Designing a nanobody against a bacterial acyltransferase

Target, a bacterial acyltransferase: MYYSKDELNEMGIKFGRNVQIHRSVLFFGNNIQIGSDVRIDCYSVITSNEPIVLGNNIHIGAGVHIFGTGGVEINSFCNLSSRCSIFTTSDDYSEGYLTNPTIPDAFKKVSIAPVKLEKQVIVGCGSVIMPGVTLGMGAAVGALSFVNTDIPEFTIVAGTPTRKIGKRNQNRLLEMEEKFNLQKKNQLD

Starting nanobody, numbered sequentially along the chain: QVQLQESGGGLVQAGGSLRLSCAASGRTSSIGAMGWFRQAPGKEREFVAAIRFIGGKTYDADSVKGRFAISRDNAKNTVYLQMNSLKPEDTAVYYCAASRVINRLSEEDVYDYWGQGTQVTVSS

The two are predicted to dock like this:
């Protein structure tokens, strides 16, 4: 059901302890570094050229698309729910340029920009994150949202495009993370 | 949301050297690249050099290749432009700029944030 450690090594993917990646996950490129306690569910697609870096304690839901040509950093404790998409490239379709990968670069205007999720970010199912966006620590994105701007830390947003709809309880979240880290440290020793 | 502050400009004799600095502050986590542009009196602003934050690749305009070097302090959001073998035609206001993108860095329109500029004057 999951890729074995040997299979991941043969693919050239770097990973830590307790990594579960469903065998249906497709990798295009291998500039990928994964920490520990990471789960990537079925039918997800990960494209790399610039580095894709995942921290620890991360969940990538089913059918998630990480089109990470421009680089993607997902820090610890992030959760990408089912069918989210991250884009790091964008065609300029507003200025009269042609689009899509079947067209030579001479006729297109493509921007490439990385995406970064700080720690403790949750992205609701079906949401889309555009090139160059940073989601601040503890940011939360409601389902079916279009994220084309940076999201401030501990802010809850939703919509197409997103609007602020609330704040996360910052103190409780950081307290729970610290408590988890202490408990985990004791178990490893 | 990103603020850029240039420093290090001034008057220098031809053949001399000068080092420009640009410090970025504010929401700097989404910066993909930083660069330098310059504008001489009566001329359009032109690309000088850029550095990509991921991987550290640098880009130089042909007019300054071999004489100017852009670099970055990895621990800080600060970039430097080392300018050597200065010529009178290098006289310009030098602008620091930052972009979310990591490609097309010689193109002015990909830069989202700009500094106020610093004057460099090269005398004969």

All structures and binding outcomes here are computed predictions, not measurements.

Step 1. The swap is R to K at position 27, in the binder's CDR1, where R27 has no lasting contact with the target. In this binder, the swap is predicted to leave binding about the same. K27 finds no steady partner either, and trading one long, positive side chain for another presumably matters little here. The starting design remains the template, the best design so far and the base for the next step.

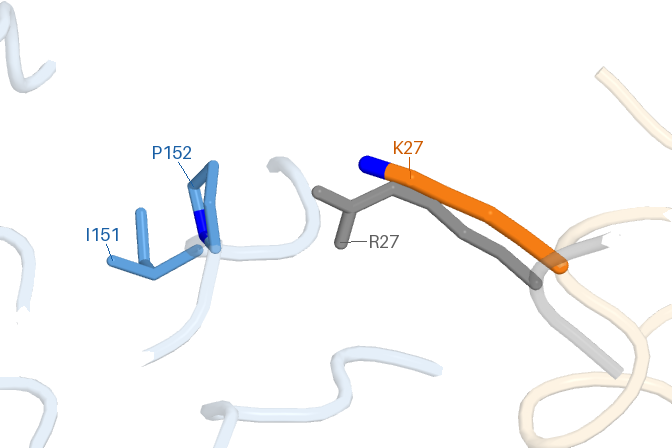
R to K at position 27 near target I151 and P152, with the old side chain gray, the new one orange and target residues blue. The close-ups each come from a single predicted structure, whose polar contacts are dashed; a bond that most other predictions lack is treated as absent in the text.

Step 2. Three swaps go in together: F to W at position 53 in CDR2, and N to P at position 103 and D to A at position 109 in CDR3. F53 makes no steady contact. N103 hydrogen-bonds to the backbone of target V110 and I112 and lies against S111 and I112, while binder D109 forms a salt bridge with target K109. The prediction flags this set for a loss of affinity. The variant has no reliable bound pose. P103 lacks the side-chain amide and A109 lacks the charge, so either could be responsible, and the bulkier W53 cannot be cleared. None is kept.

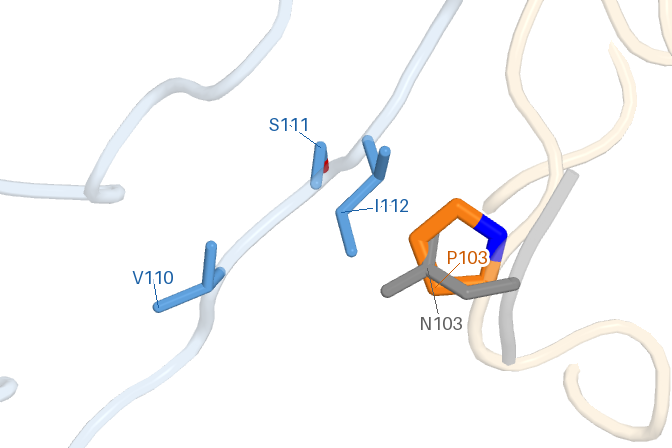
N to P at position 103, laid onto the earlier design's pose, with target V110, S111 and I112.

Step 3. Next is D to P at position 109 alone, replacing the binder's salt-bridge partner for target K109. Modelled binding shows a loss relative to the template, and the variant cannot be placed on the target with confidence. Removing the negative charge is a plausible cause, shared with A109 in step 2, though P also restricts the backbone and could distort CDR3. D109 stays.

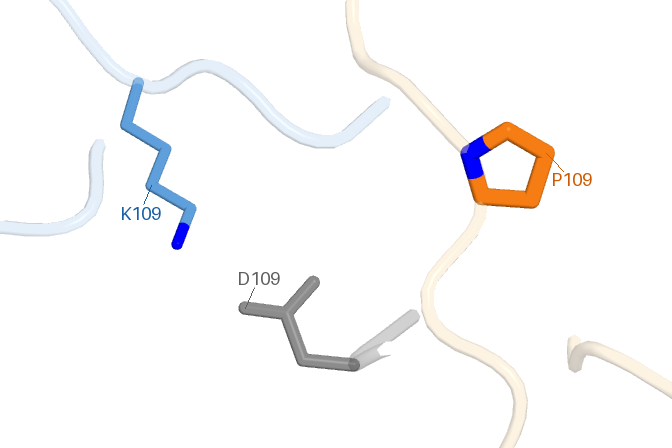
D to P at position 109, laid onto the earlier design's pose, with target K109.

Step 4. The swap is I to L at position 102 in CDR3. I102 nestles against target E50, G70 and I112, and its backbone hydrogen-bonds to the backbone of I112. By prediction, this variant should bind less tightly than the template. No dependable pose emerges. The two side chains are the same size, so shape is the likely issue: I branches right next to the backbone, which favors an extended conformation and may suit pairing with the target's strand. I102 is retained.

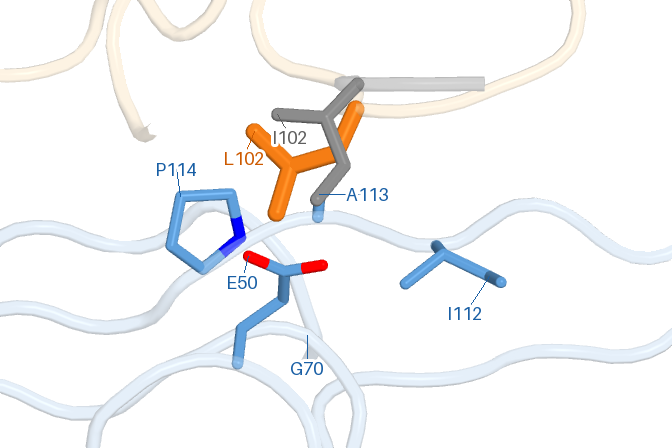
I to L at position 102, laid onto the earlier design's pose, with target E50, G70, I112, A113 and P114.

Step 5. This step combines I to L at position 54 in CDR2 with V to L at position 101 and V to I at position 110 in CDR3. I54 rests on target P51 and P114, V101 rests on target I112, and the binder's V110 has no steady contact. Bearing these swaps, the binder is predicted to hold the target more strongly. L54 keeps P51 but leaves P114, L101 now lies against S111, and binder I110 still has no regular partner. The side chains remain hydrophobic and may simply fit better, but this step cannot apportion the credit. All three enter the template.

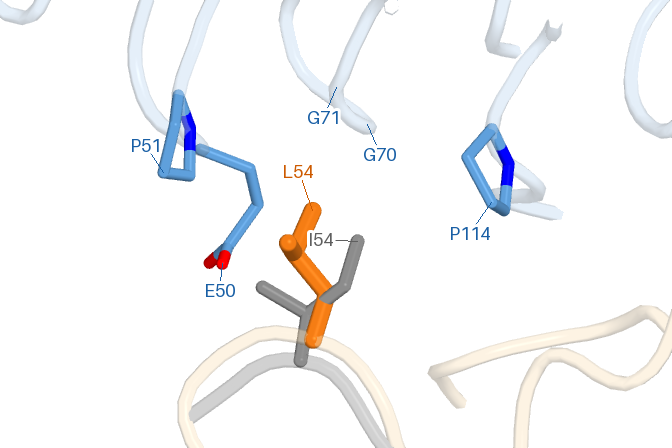
I to L at position 54, with target E50, P51, G70, G71 and P114.

Step 6. The swap is R to L at position 104 in CDR3. R104 hydrogen-bonds to target S111 and lies along K109, which puts like charges close together. In this binder, the swap reduces predicted binding. L104 still touches K109, and binder I102 picks up target P114, but the bond to S111 is gone. That polar contact seems to be worth more than relief from the charge repulsion, so R104 stays.

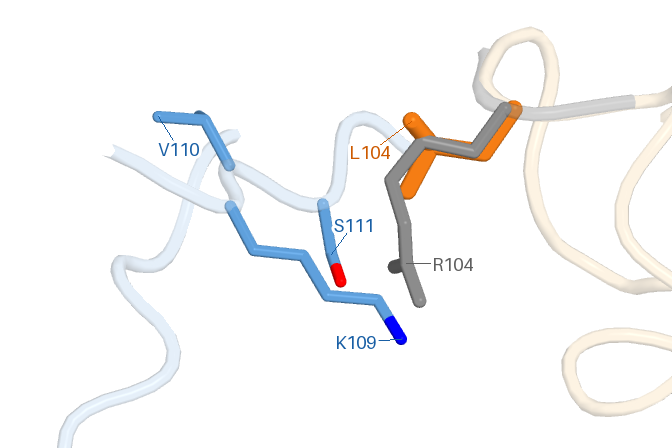
R to L at position 104, with target K109, V110 and S111.

Step 7. Here the swap is R to Y at position 100 in CDR3. R100 forms a salt bridge with target D150 and a hydrogen bond to the backbone of G132. The model flags a large drop in affinity and gives no trustworthy pose. Y100 can donate a hydrogen bond, but its rigid, neutral ring probably cannot replace a flexible, positive side chain reaching both an acid and a backbone carbonyl. The template is unchanged.

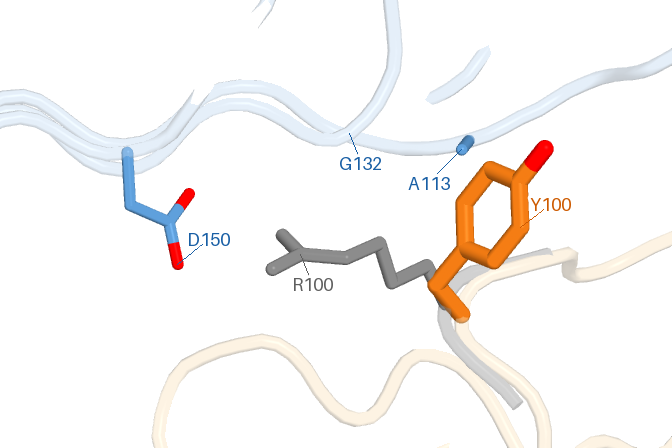
R to Y at position 100, with target A113, G132 and D150.

Step 8. The swap is L to I at position 54, restoring the starting residue where L54 sits on target P51. Computed binding comes out below that of the template. I54 also sits on P51, so the contacts do not explain the difference. The reversal does isolate one part of step 5: with the other two swaps present, L is favored over I here. L54 is kept.

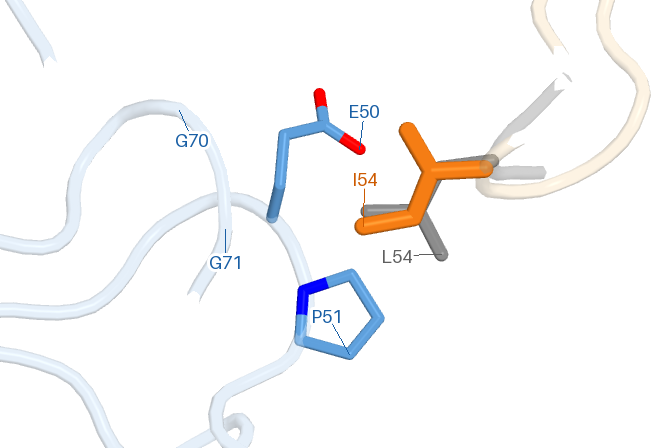
L to I at position 54, with target E50, P51, G70 and G71.

Step 9. The swap is S to G at position 106, a CDR3 residue with no persistent target contact. This variant is expected to bind more tightly than the template. G106 makes no contact either, but binder I102 gains packing against target P114, while a salt bridge that binder R27 had picked up with target D150 disappears. G allows backbone angles that other residues find costly, so it may let the loop settle better. The P114 contact is no guarantee of a gain, since it also appears in step 6. G106 joins the template.

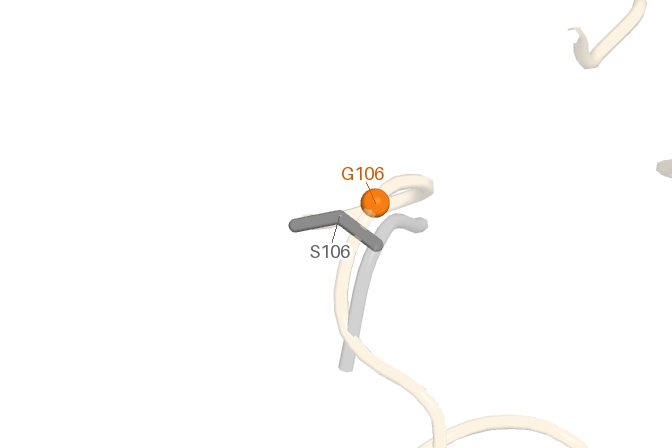
S to G at position 106, with no target residue near enough to be drawn.

Step 10. The swap is R to W at position 104, where R104 still lies along target K109 and hydrogen-bonds to S111. Carrying W104, the binder is predicted to bind far more weakly. Its placement on the target becomes uncertain. Taken with L104, this suggests that the site prefers a flexible, polar side chain to a hydrophobic one, and the bulky ring may add crowding. R104 remains.

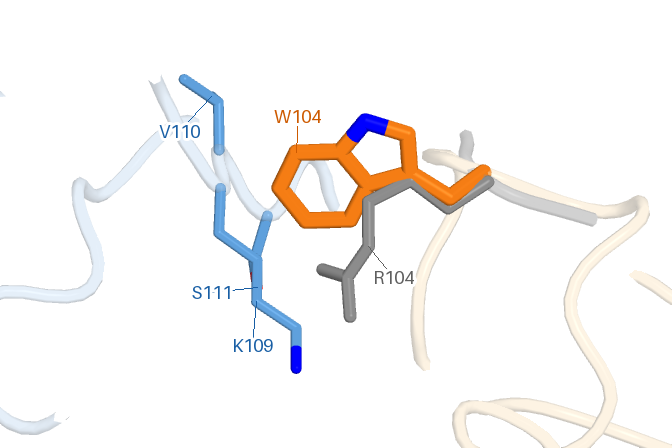
R to W at position 104, laid onto the earlier design's pose, with target K109, V110 and S111.

Step 11. Now comes N to L at position 103 alone. N103 lies against target S111 and I112 and hydrogen-bonds to the backbone of V110 and I112. In this binder, the swap sharply reduces predicted binding, leaving no convincing pose. L is roughly similar in shape but has no amide, so it would likely cover the strand's polar backbone groups without satisfying them. P103 in step 2 lacks that amide too. The template keeps N103.

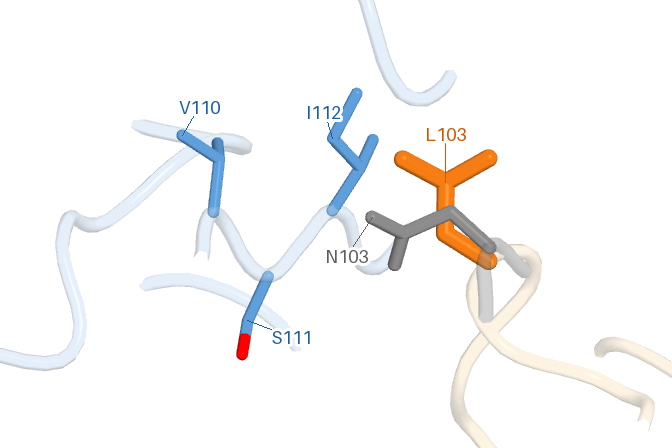
N to L at position 103, with target V110, S111 and I112.

Step 12. The swaps are L to I at position 54, L to S at position 101 and N to T at position 103. In the current template, L54 touches target P51 and G71, L101 touches S111, and N103 bonds to the backbone of V110 and I112. The prediction flags a steep affinity loss, with no well-defined pose. I54 is already disfavored on its own, S101 offers less packing surface, and the short hydroxyl side chain of T103 probably cannot reproduce the amide's bonds. Their separate costs are unknown, and all are dropped.

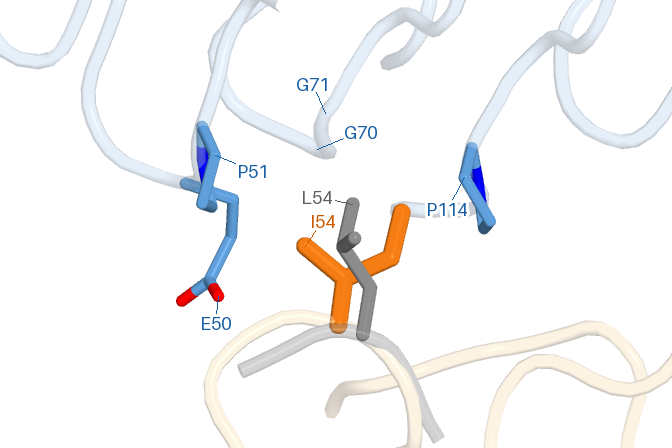
L to I at position 54, with target E50, P51, G70, G71 and P114.

Step 13. This set is S to T at position 30 in CDR1, R to F at position 100 and L to Q at position 101. S30 hydrogen-bonds to target T134 and D150, R100 engages G132 and D150, and L101 leans on S111. Modelled binding falls far short of the template's. The variant has no credible pose. F100 is the natural suspect, being an uncharged ring like Y100 in step 7, but the added methyl of T30 or the polarity of Q101 could contribute. None carries forward.

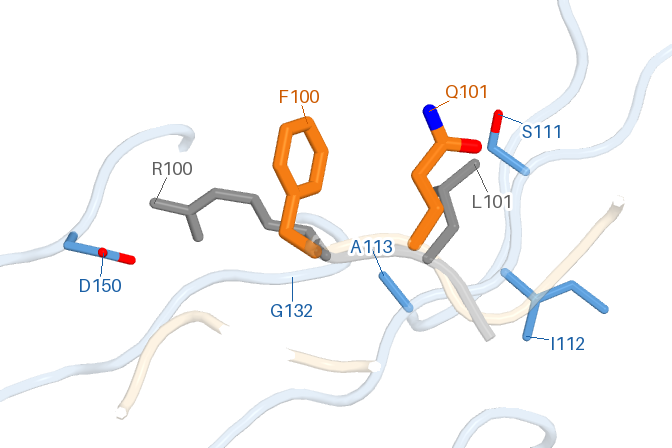
R to F at position 100 and L to Q at position 101, laid onto the earlier design's pose, with target S111, I112, A113, G132 and D150.

Step 14. The swap is R to S at position 100, again replacing the side chain that pairs with target D150 and the G132 backbone. According to the prediction, this variant should bind much less tightly than the template. No confident placement is found. Because a small residue fares poorly just as the rings do, bulk alone is an unlikely explanation. Y, F and S all lack the positive charge and long reach of R100, which stays.

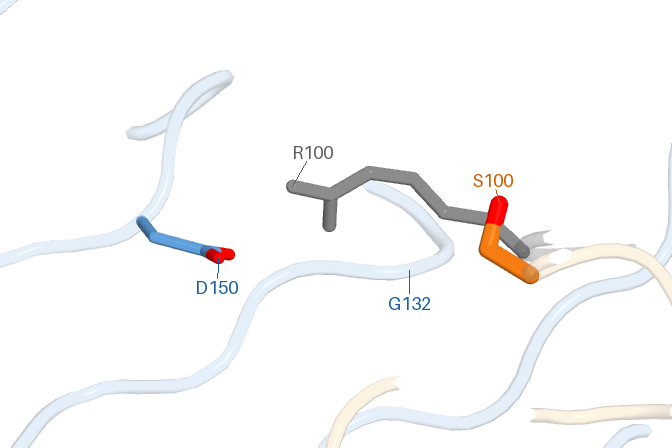
R to S at position 100, with target G132 and D150.

Step 15. The swap is R to I at position 52 in CDR2, where R52 forms a salt bridge with target E50. With I52, the binder is predicted to bind more strongly. I52 itself has no steady target contact, but binder K57 now lies against E50 and takes over the salt bridge. A reasonable inference is that removing R52 makes way for a better-placed positive partner. I52 is kept.

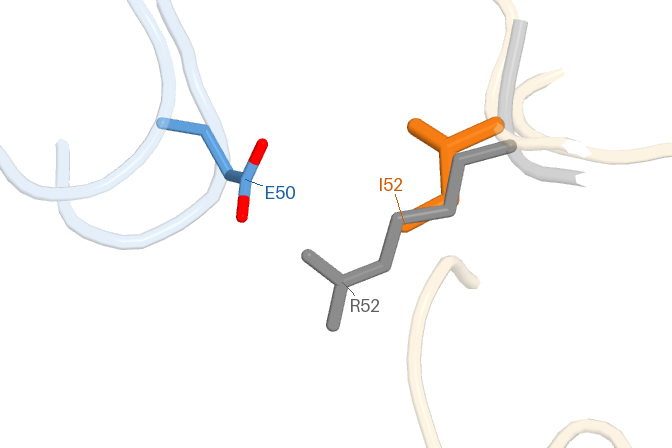
R to I at position 52, with target E50.

The step 15 design is the best overall, with a confidently modelled interface and far better predicted binding than the start. It carries I52, L54, L101, G106 and I110.

Final nanobody: QVQLQESGGGLVQAGGSLRLSCAASGRTSSIGAMGWFRQAPGKEREFVAAIIFLGGKTYDADSVKGRFAISRDNAKNTVYLQMNSLKPEDTAVYYCAASRLINRLGEEDIYDYWGQGTQVTVSS

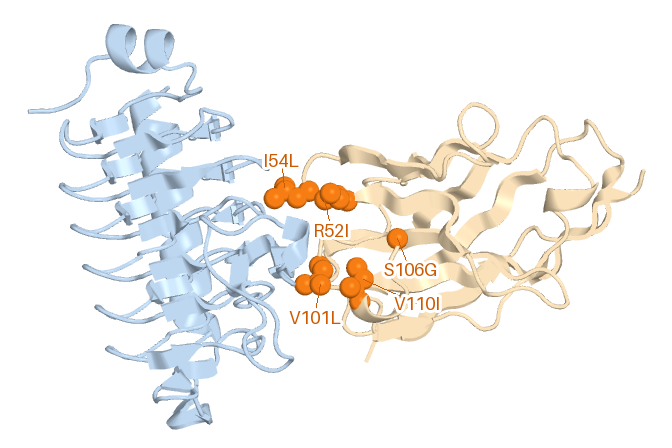
The whole final complex, with the target pale blue, the binder pale orange and side chains that differ from the start as orange spheres.

The predictions favor a binder whose CDR3 runs along target residues K109 to P114. Position 102 prefers I, which pairs with the I112 backbone and packs against E50, G70, I112 and P114. Position 103 prefers the amide of N for the strand's backbone groups. Position 104 prefers R, which bonds to S111 and the V110 backbone despite the nearby charge of K109. Binder L101 rests on target S111, though its contribution is never isolated, and G is favored over S at position 106.

Around that core, the predictions favor L at binder position 54 against target P51 and G71, and a positive partner for target E50, supplied by K57 once position 52 is I. In CDR1, the backbone of S29 bonds to target T134, and S30 bonds to T134 and D150. Binder R100 and D109 are not among the steady contacts of the final model, yet every variant replacing either has weaker predicted binding, so both are worth keeping. The changes to avoid are uncharged residues at position 100, even the closely related L at 102, loss of the amide at 103, hydrophobic replacements at 104 and P at 109.